An aspartate in a loop sits at the heart of this binding site, offering its negative charge amid tyrosines and a leucine. It belongs to our target, an SCO family protein from Massilia, and its partner is an 89-residue helical minibinder. All structures and binding outcomes here are computed predictions, not measurements.

Target sequence: MTTFNPLRRVLLRTSALAASLIALPLAHANPLPAESLYRLPVPLKDSQGRQFDWRALAGRPLLVTMFYGDCNAACPIIIENLRRTVDQIKPAPGRLAVLMVSLDPLYDTPDSLAQLASSHKLDPAIFRLAVAANETHTRAMAGALQIKYRAVTNGEINHTTRVCLLDAGGKLLASSTQLSPLPDPAFVAQIRLALK

Starting binder: MLEEFFERFEEAMEEKFEELVEALLADPDGDHDVDGFEDVQRDFQEEMEANLTPEQKEEYEEFLKQARALRLEMADKFEELQEEVAAAQ

Co-folded model of the target and the binder:
Amino acid sequence: MTTFNPLRRVLLRTSALAASLIALPLAHANPLPAESLYRLPVPLKDSQGRQFDWRALAGRPLLVTMFYGDCNAACPIIIENLRRTVDQIKPAPGRLAVLMVSLDPLYDTPDSLAQLASSHKLDPAIFRLAVAANETHTRAMAGALQIKYRAVTNGEINHTTRVCLLDAGGKLLASSTQLSPLPDPAFVAQIRLALK
Amino acid sequence: MLEEFFERFEEAMEEKFEELVEALLADPDGDHDVDGFEDVQRDFQEEMEANLTPEQKEEYEEFLKQARALRLEMADKFEELQEEVAAAQ
Repeated sequence: MTTFNPLRRVLLRTSALAASLIALPLAHANPLPAESLYRLPVPLKDSQGRQFDWRALAGRPLLVTMFYGDCNAACPIIIENLRRTVDQIKPAPGRLAVLMVSLDPLYDTPDSLAQLASSHKLDPAIFRLAVAANETHTRAMAGALQIKYRAVTNGEINHTTRVCLLDAGGKLLASSTQLSPLPDPAFVAQIRLALK
Repeated sequence: MLEEFFERFEEAMEEKFEELVEALLADPDGDHDVDGFEDVQRDFQEEMEANLTPEQKEEYEEFLKQARALRLEMADKFEELQEEVAAAQ
């Protein structure tokens, strides 16, 4: 008997939000594809304290990953990879977004995320750092992005170093697990295709 | 000090775990999540923040890291139990 498991239950909760697509307001909007990760609602709060659901980023390609603010090894490398990737692509204004979501909503705050973004000189027109509303949404998002994470002895988080590329409708097009400050050439090629 | 504060936190987390397990076993098909562990940590964070001095910033950050380790461990164990209970249904 396979009636429920935690991942299915979380997905079933998010499936209730899919029903709200029927009541789309004034603007012309396409329904979400079946493969769209945006079918999972993820309420977020960004580094300026503004609340939004990640689905508000629909309409253009998205680079999305997860991290935590007190990570001193892998996260600086991933952040630099993303910064250099964006710099290499030089997307036209408004054509590409980057979302970085904390794995620890009780440690990372809007202020700490703002300081992290500033220290890495991330372009605020492209990069948005955020925390999810609670642990349940954090775990749901990590599952959707195929990012596993767990704490280890000293309170560090071992986590998958994956950056995902979504299309404008939220479909997963590609991902990169390269742990290097240098851009992943195959991934860059996929991003350029998505921007066409 | 921090050791005694963290022992109280550990006890509160263990009590929450037992509470959530009891609820799960009483209603296996029900809606169960791990947010109760987050609620416990938030309460202890508020208590510590209410008395926090600048000299205690490092102590507060150490609490947050140790609390994260316990919280994630208990949440993982609870979700594993949920899967086991679902498979037994």

That aspartate is target D104, and binder helix 3 forms salt bridges to it through R68 and R71. Further along the helix, L72 lies against target Y149 and A151, while D76 and E79 pair with target R139. Helix 2 covers target L106, N134, E135 and T136. Each design mutates the parent, meaning the best binder so far.

What does L64M/Q66L do to the starting binder?

Prediction: The design ranks lower. In helix 3, methionine 64 rests on target Y107 just as leucine does, while leucine 66 gives up glutamine's faint contact with target T153. The binder shifts, R68 loses its hydrogen bond to the backbone of target G155, and L72 leaves target A151. Either mutation could be responsible.

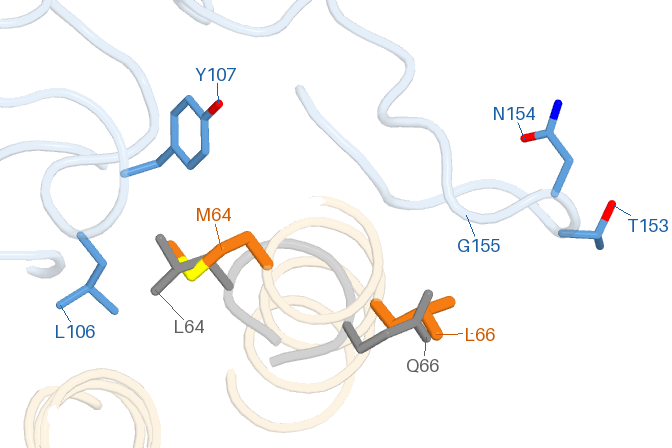
L64M/Q66L near target Y107 and T153, with old side chains in gray, new ones in orange and target residues in blue. Here and below, any dashes link polar atoms that lie close in one sampled model; the text counts only contacts that most of the models share.

How about L72S/E79A, also in helix 3?

Prediction: The modelled interface deteriorates. Serine loses leucine's packing against target Y149 and A151, and alanine cannot make glutamate's salt bridge to target R139. The binder adopts a different pose, plausibly because a hydrophobic contact and a charge pair vanish together.

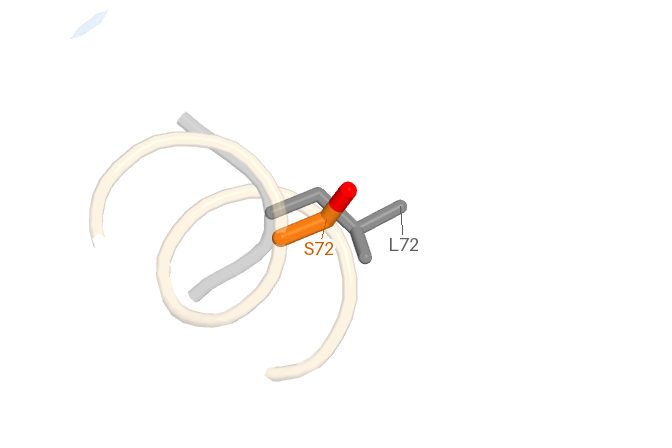
L72S, with the old binder overlaid on the new pose and no target residue near enough to draw.

What happens with Q45M in helix 2?

Prediction: The ranking is essentially unchanged, so the parent stays. Glutamine only grazes target L106, whereas methionine settles against both L106 and Y107. Target Y107 also gains hydrogen bonds from Q41 and the L64 backbone, plus contact with R68. However, L72 parts from target Y149, which may offset those gains.

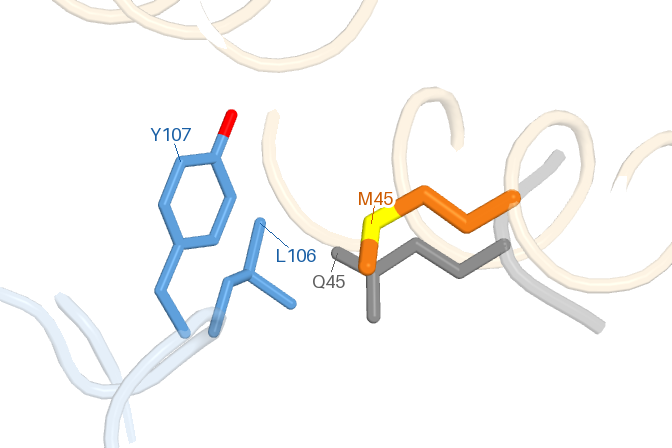
Q45M beside target L106 and Y107.

Where does L24Y/L72M land?

Prediction: It ranks higher and becomes the parent. Methionine 72 keeps leucine's contacts with target Y149 and A151 and also reaches D104, while its backbone hydrogen-bonds to target R139. Nearby, R68 gains contact with target A151. A longer, more flexible hydrophobic chain may fit this surface better. Position 24, in helix 1, makes no lasting target contact before or after, but its contribution cannot be separated out.

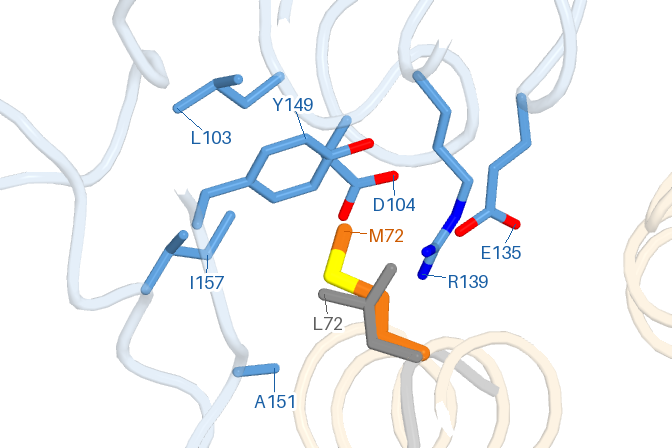
L72M among target D104, R139, Y149 and A151.

How does Q45K fare?

Prediction: It ranks far lower. Glutamine's light touch on target L106 gives way to a complex with no reliable arrangement. A positive charge may be unwelcome beside that leucine, or close to the binder's own arginines, but so slight an original contact does not explain so large a drop.

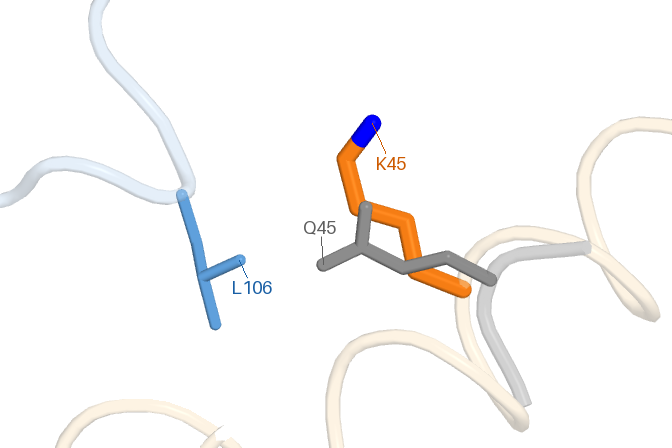
Q45K next to target L106.

What is the effect of R68Y/E79D?

Prediction: The pair is expected to diminish binding sharply. In the parent, R68 forms salt bridges with target D70 and D104, hydrogen-bonds to the backbone of target G155, and lies against target Y107, A151 and I157. Tyrosine has no positive charge to sustain that network. Aspartate 79 keeps the charge that pairs with target R139, but has less reach. The variant has no dependable pose, and losing arginine is the likelier cause, though it is not isolated here.

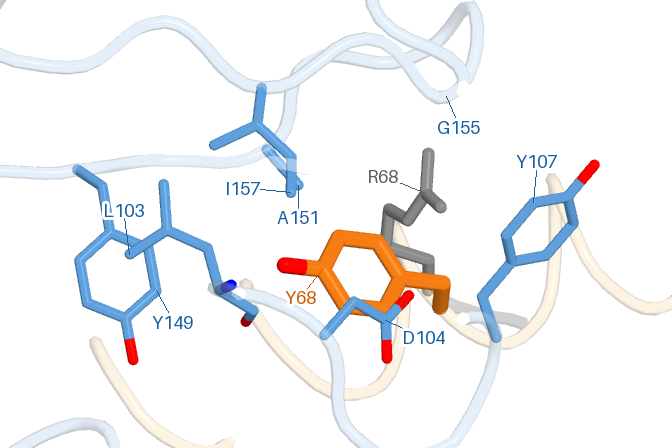
R68Y overlaid on the parent's pose, near target D104, Y107, G155 and I157.

And R71V/E80D?

Prediction: The modelled interface deteriorates severely, leaving the binder's placement uncertain. R71 normally links target D104 and E135 while leaning on L106, and a short, neutral valine cannot bridge those acids. E80 only brushes target R150, so suspicion falls mainly on position 71.

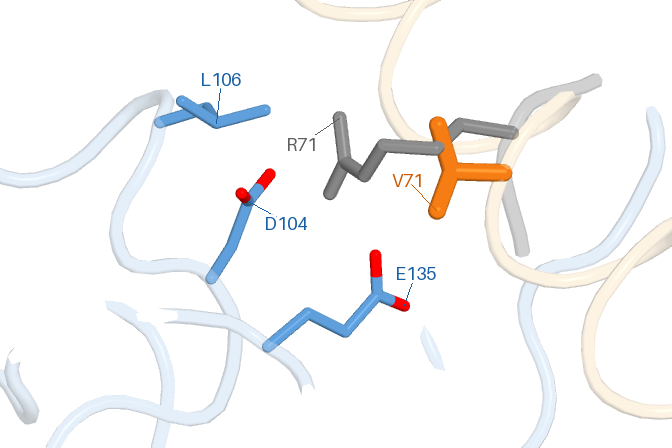
R71V overlaid on the parent's pose, with target D104, L106 and E135.

What does R71Y do on its own?

Prediction: This design ranks far lower, and no convincing complex emerges. Tyrosine is large and can hydrogen-bond, but it cannot replace arginine's salt bridges to target D104 and E135. The single mutation isolates position 71 and suggests that bulk is no substitute for positive charge there.

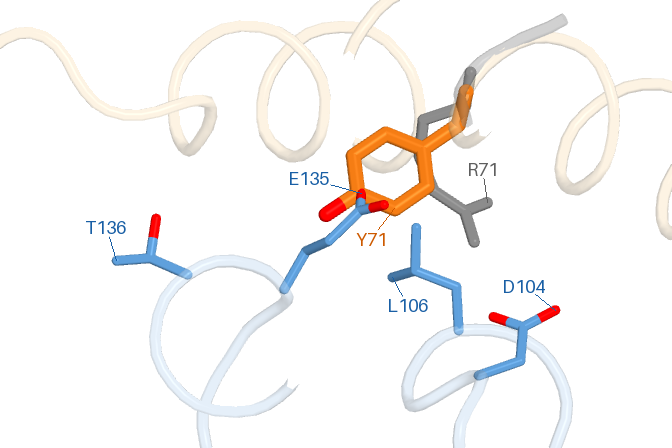
R71Y overlaid on the parent's pose, beside target D104, L106, E135 and T136.

What comes of D33T/M74Y?

Prediction: The modelled interface improves, and both mutations carry forward. In a binder loop, threonine 33 touches target T136 as aspartate does. Position 74, in helix 3, has no persistent target contact with either side chain. Meanwhile, D35 loses its interactions with target N134 and the T136 backbone. The contacts do not account for the gain.

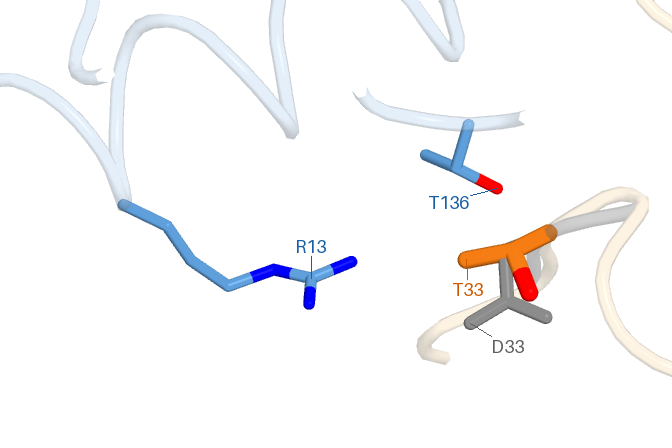
D33T near target R13 and T136, with the old binder overlaid on the new pose.

How does helix 2 respond to E38S?

Prediction: The mutation is predicted to boost binding, making this the new parent. Glutamate lies against target L106 and N134 and hydrogen-bonds to the E135 backbone. Serine retains the L106 contact and also hydrogen-bonds to target E135. Binder D35 now touches target N134 and bonds to the backbones of E135 and T136. A small, neutral side chain probably eases crowding and repulsion beside the target's glutamate.

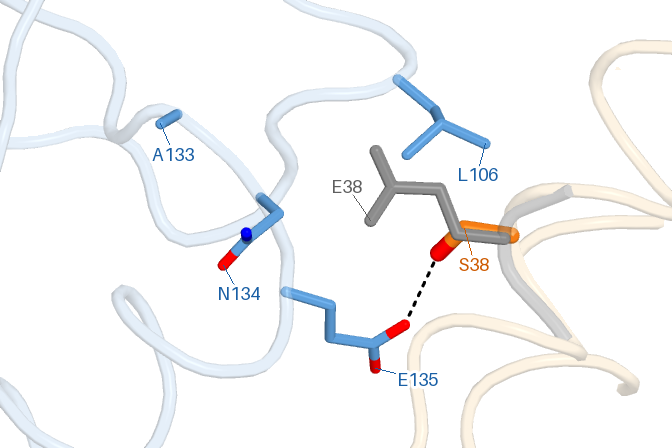
E38S alongside target L106, N134 and E135.

What about D35H/R68Y?

Prediction: It ranks far below the parent, and the binder cannot be placed with confidence. Histidine replaces an aspartate well suited to accepting backbone hydrogen bonds at the start of a target helix, at E135 and T136. Tyrosine again removes the charge facing target D70 and D104. Both designs containing R68Y drop steeply, although each carries a second mutation.

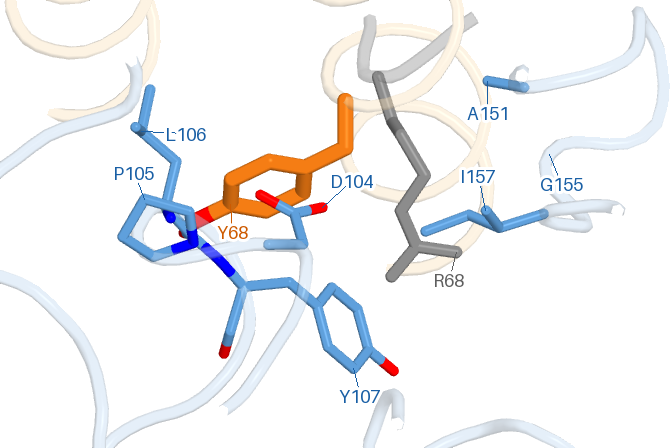
R68Y overlaid on the parent's pose, among target D104, Y107, A151 and I157.

Where does Q45T/D76N leave the design?

Prediction: It ranks lower. Threonine 45 loses the marginal contact with target L106, and asparagine 76 reduces a salt bridge with target R139 to a hydrogen bond. M72 also loses its contacts with target D104 and R139, and R68 leaves target A151. A looser hold on R139 is a reasonable explanation, though Q45T may contribute.

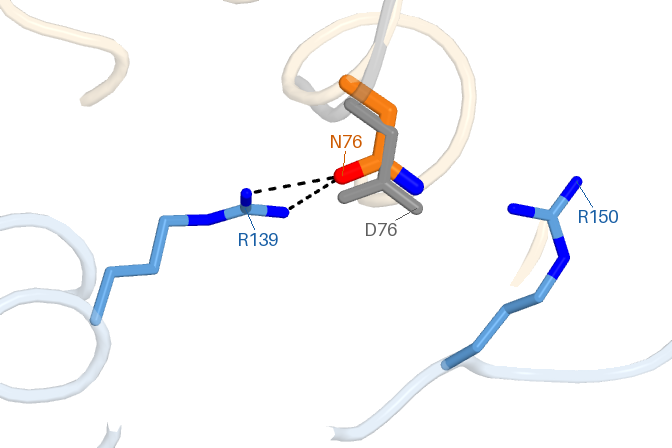
D76N near target R139 and R150.

What follows from K65A in helix 3?

Prediction: The modelled interface deteriorates. Lysine only skims target D70, Y107 and G155, and alanine retains just a trace of contact with G155. Those small changes explain little, but lysine may help through longer-range attraction to this acidic part of the target.

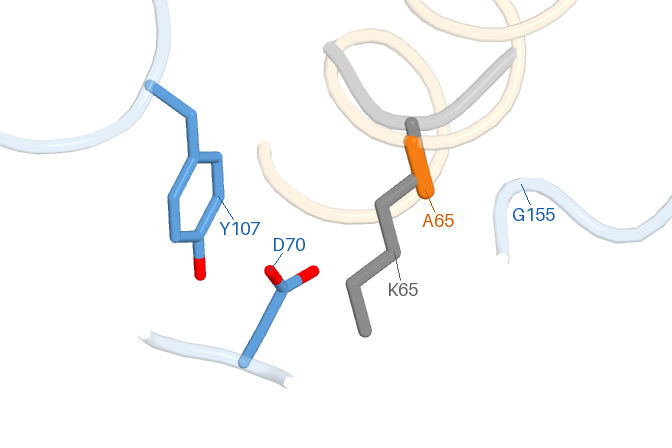
K65A beside target D70, Y107 and G155.

What if T33D restores the original loop residue?

Prediction: The ranking holds about level, and the parent keeps threonine. Either side chain rests against target T136. This hints that M74Y drives the earlier gain from D33T/M74Y, perhaps by acting within the binder, although the comparison now includes S38.

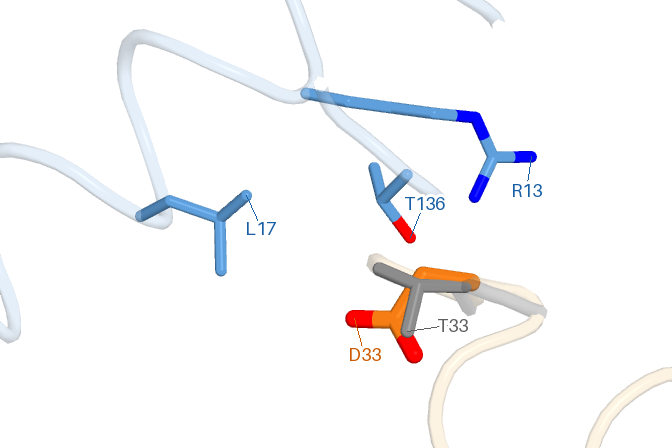
T33D near target R13, L17 and T136, with the old binder overlaid on the new pose.

How does V34W/A69V compare?

Prediction: The pair is predicted to diminish binding. Tryptophan 34 trades valine's contact with target E135 for one with R139 and adds a backbone hydrogen bond to target T136. Valine 69 sits more firmly than alanine against target A151 and T153. Yet hydrogen bonds disappear between D35 and the target E135 backbone, and between the M72 backbone and target R139. The added bulk may disturb the existing fit.

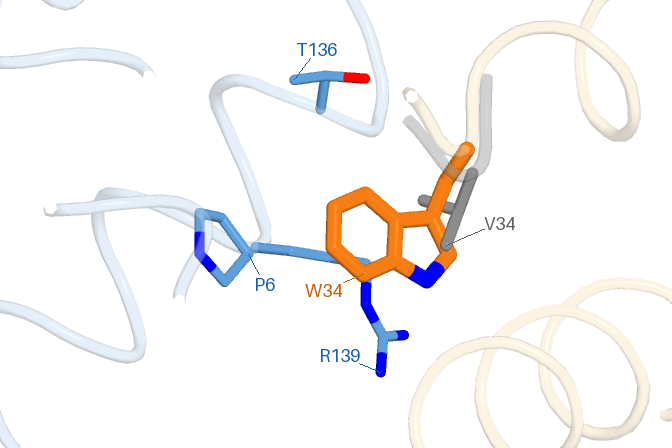
V34W near target T136 and R139, with the old binder overlaid on the new pose.

What does L64P/R71K bring?

Prediction: The design ranks far lower. Lysine 71 keeps the salt bridge to target E135 but loses D104 and L106, suggesting that arginine's broad, forked tip matters along with its charge. Proline 64 still meets target Y107, but may distort helix 3, so either mutation could be costly. K65 gains contacts with target G155 and E156, and M72 with target R150. Against that, S38, R68 and M72 separate from target L106, A151 and D104, respectively.

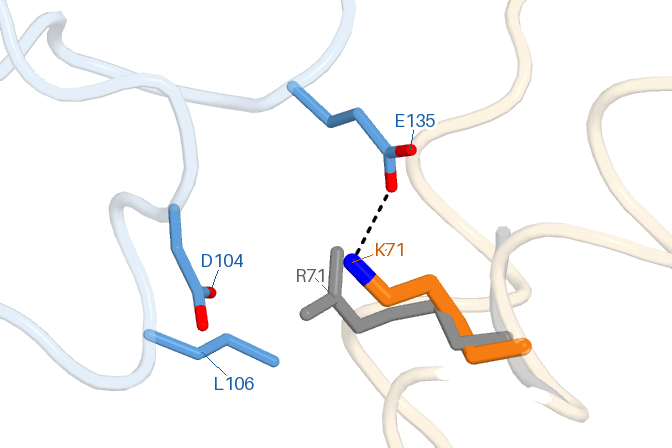
R71K facing target D104, L106 and E135.

The best design overall carries L24Y/D33T/E38S/L72M/M74Y. It ranks far higher than the start, and its interface is confidently predicted.

Final binder: MLEEFFERFEEAMEEKFEELVEAYLADPDGDHTVDGFSDVQRDFQEEMEANLTPEQKEEYEEFLKQARALRMEYADKFEELQEEVAAAQ

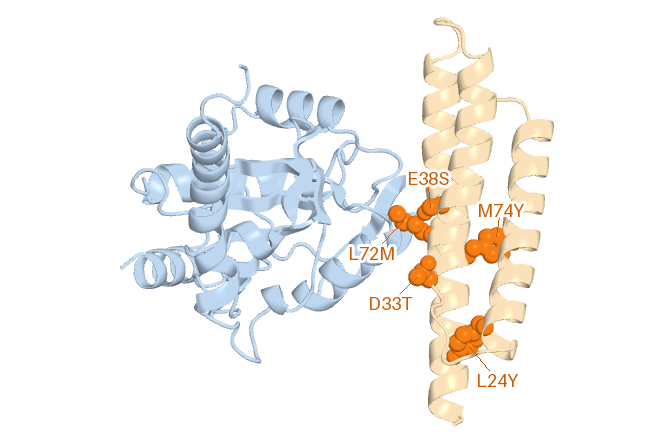
The whole final complex, with the target in pale blue, the binder in pale orange and side chains that differ from the start as orange spheres.

For this target, the predictions favor a helix that presents arginines at 68 and 71 to the acidic cluster of target D70, D104 and E135, with lysine 65 nearby. They favor hydrophobic side chains on either side: leucine 64 against target Y107, and a flexible methionine 72 against target Y149 and A151. Acids at 76 and 79 complement target R139. On helix 2, the preferred arrangement is a compact valine 34, an aspartate 35 that accepts backbone hydrogen bonds, and a small, neutral serine 38 beside target E135. Tyrosines 24 and 74 accompany gains without steadily touching the target.

The predictions argue against replacing either arginine or putting lysine at 45. More tentatively, since these mutations come in pairs, they disfavor neutralizing the acids facing target R139, shrinking 72, enlarging 34 and 69, and introducing proline into helix 3.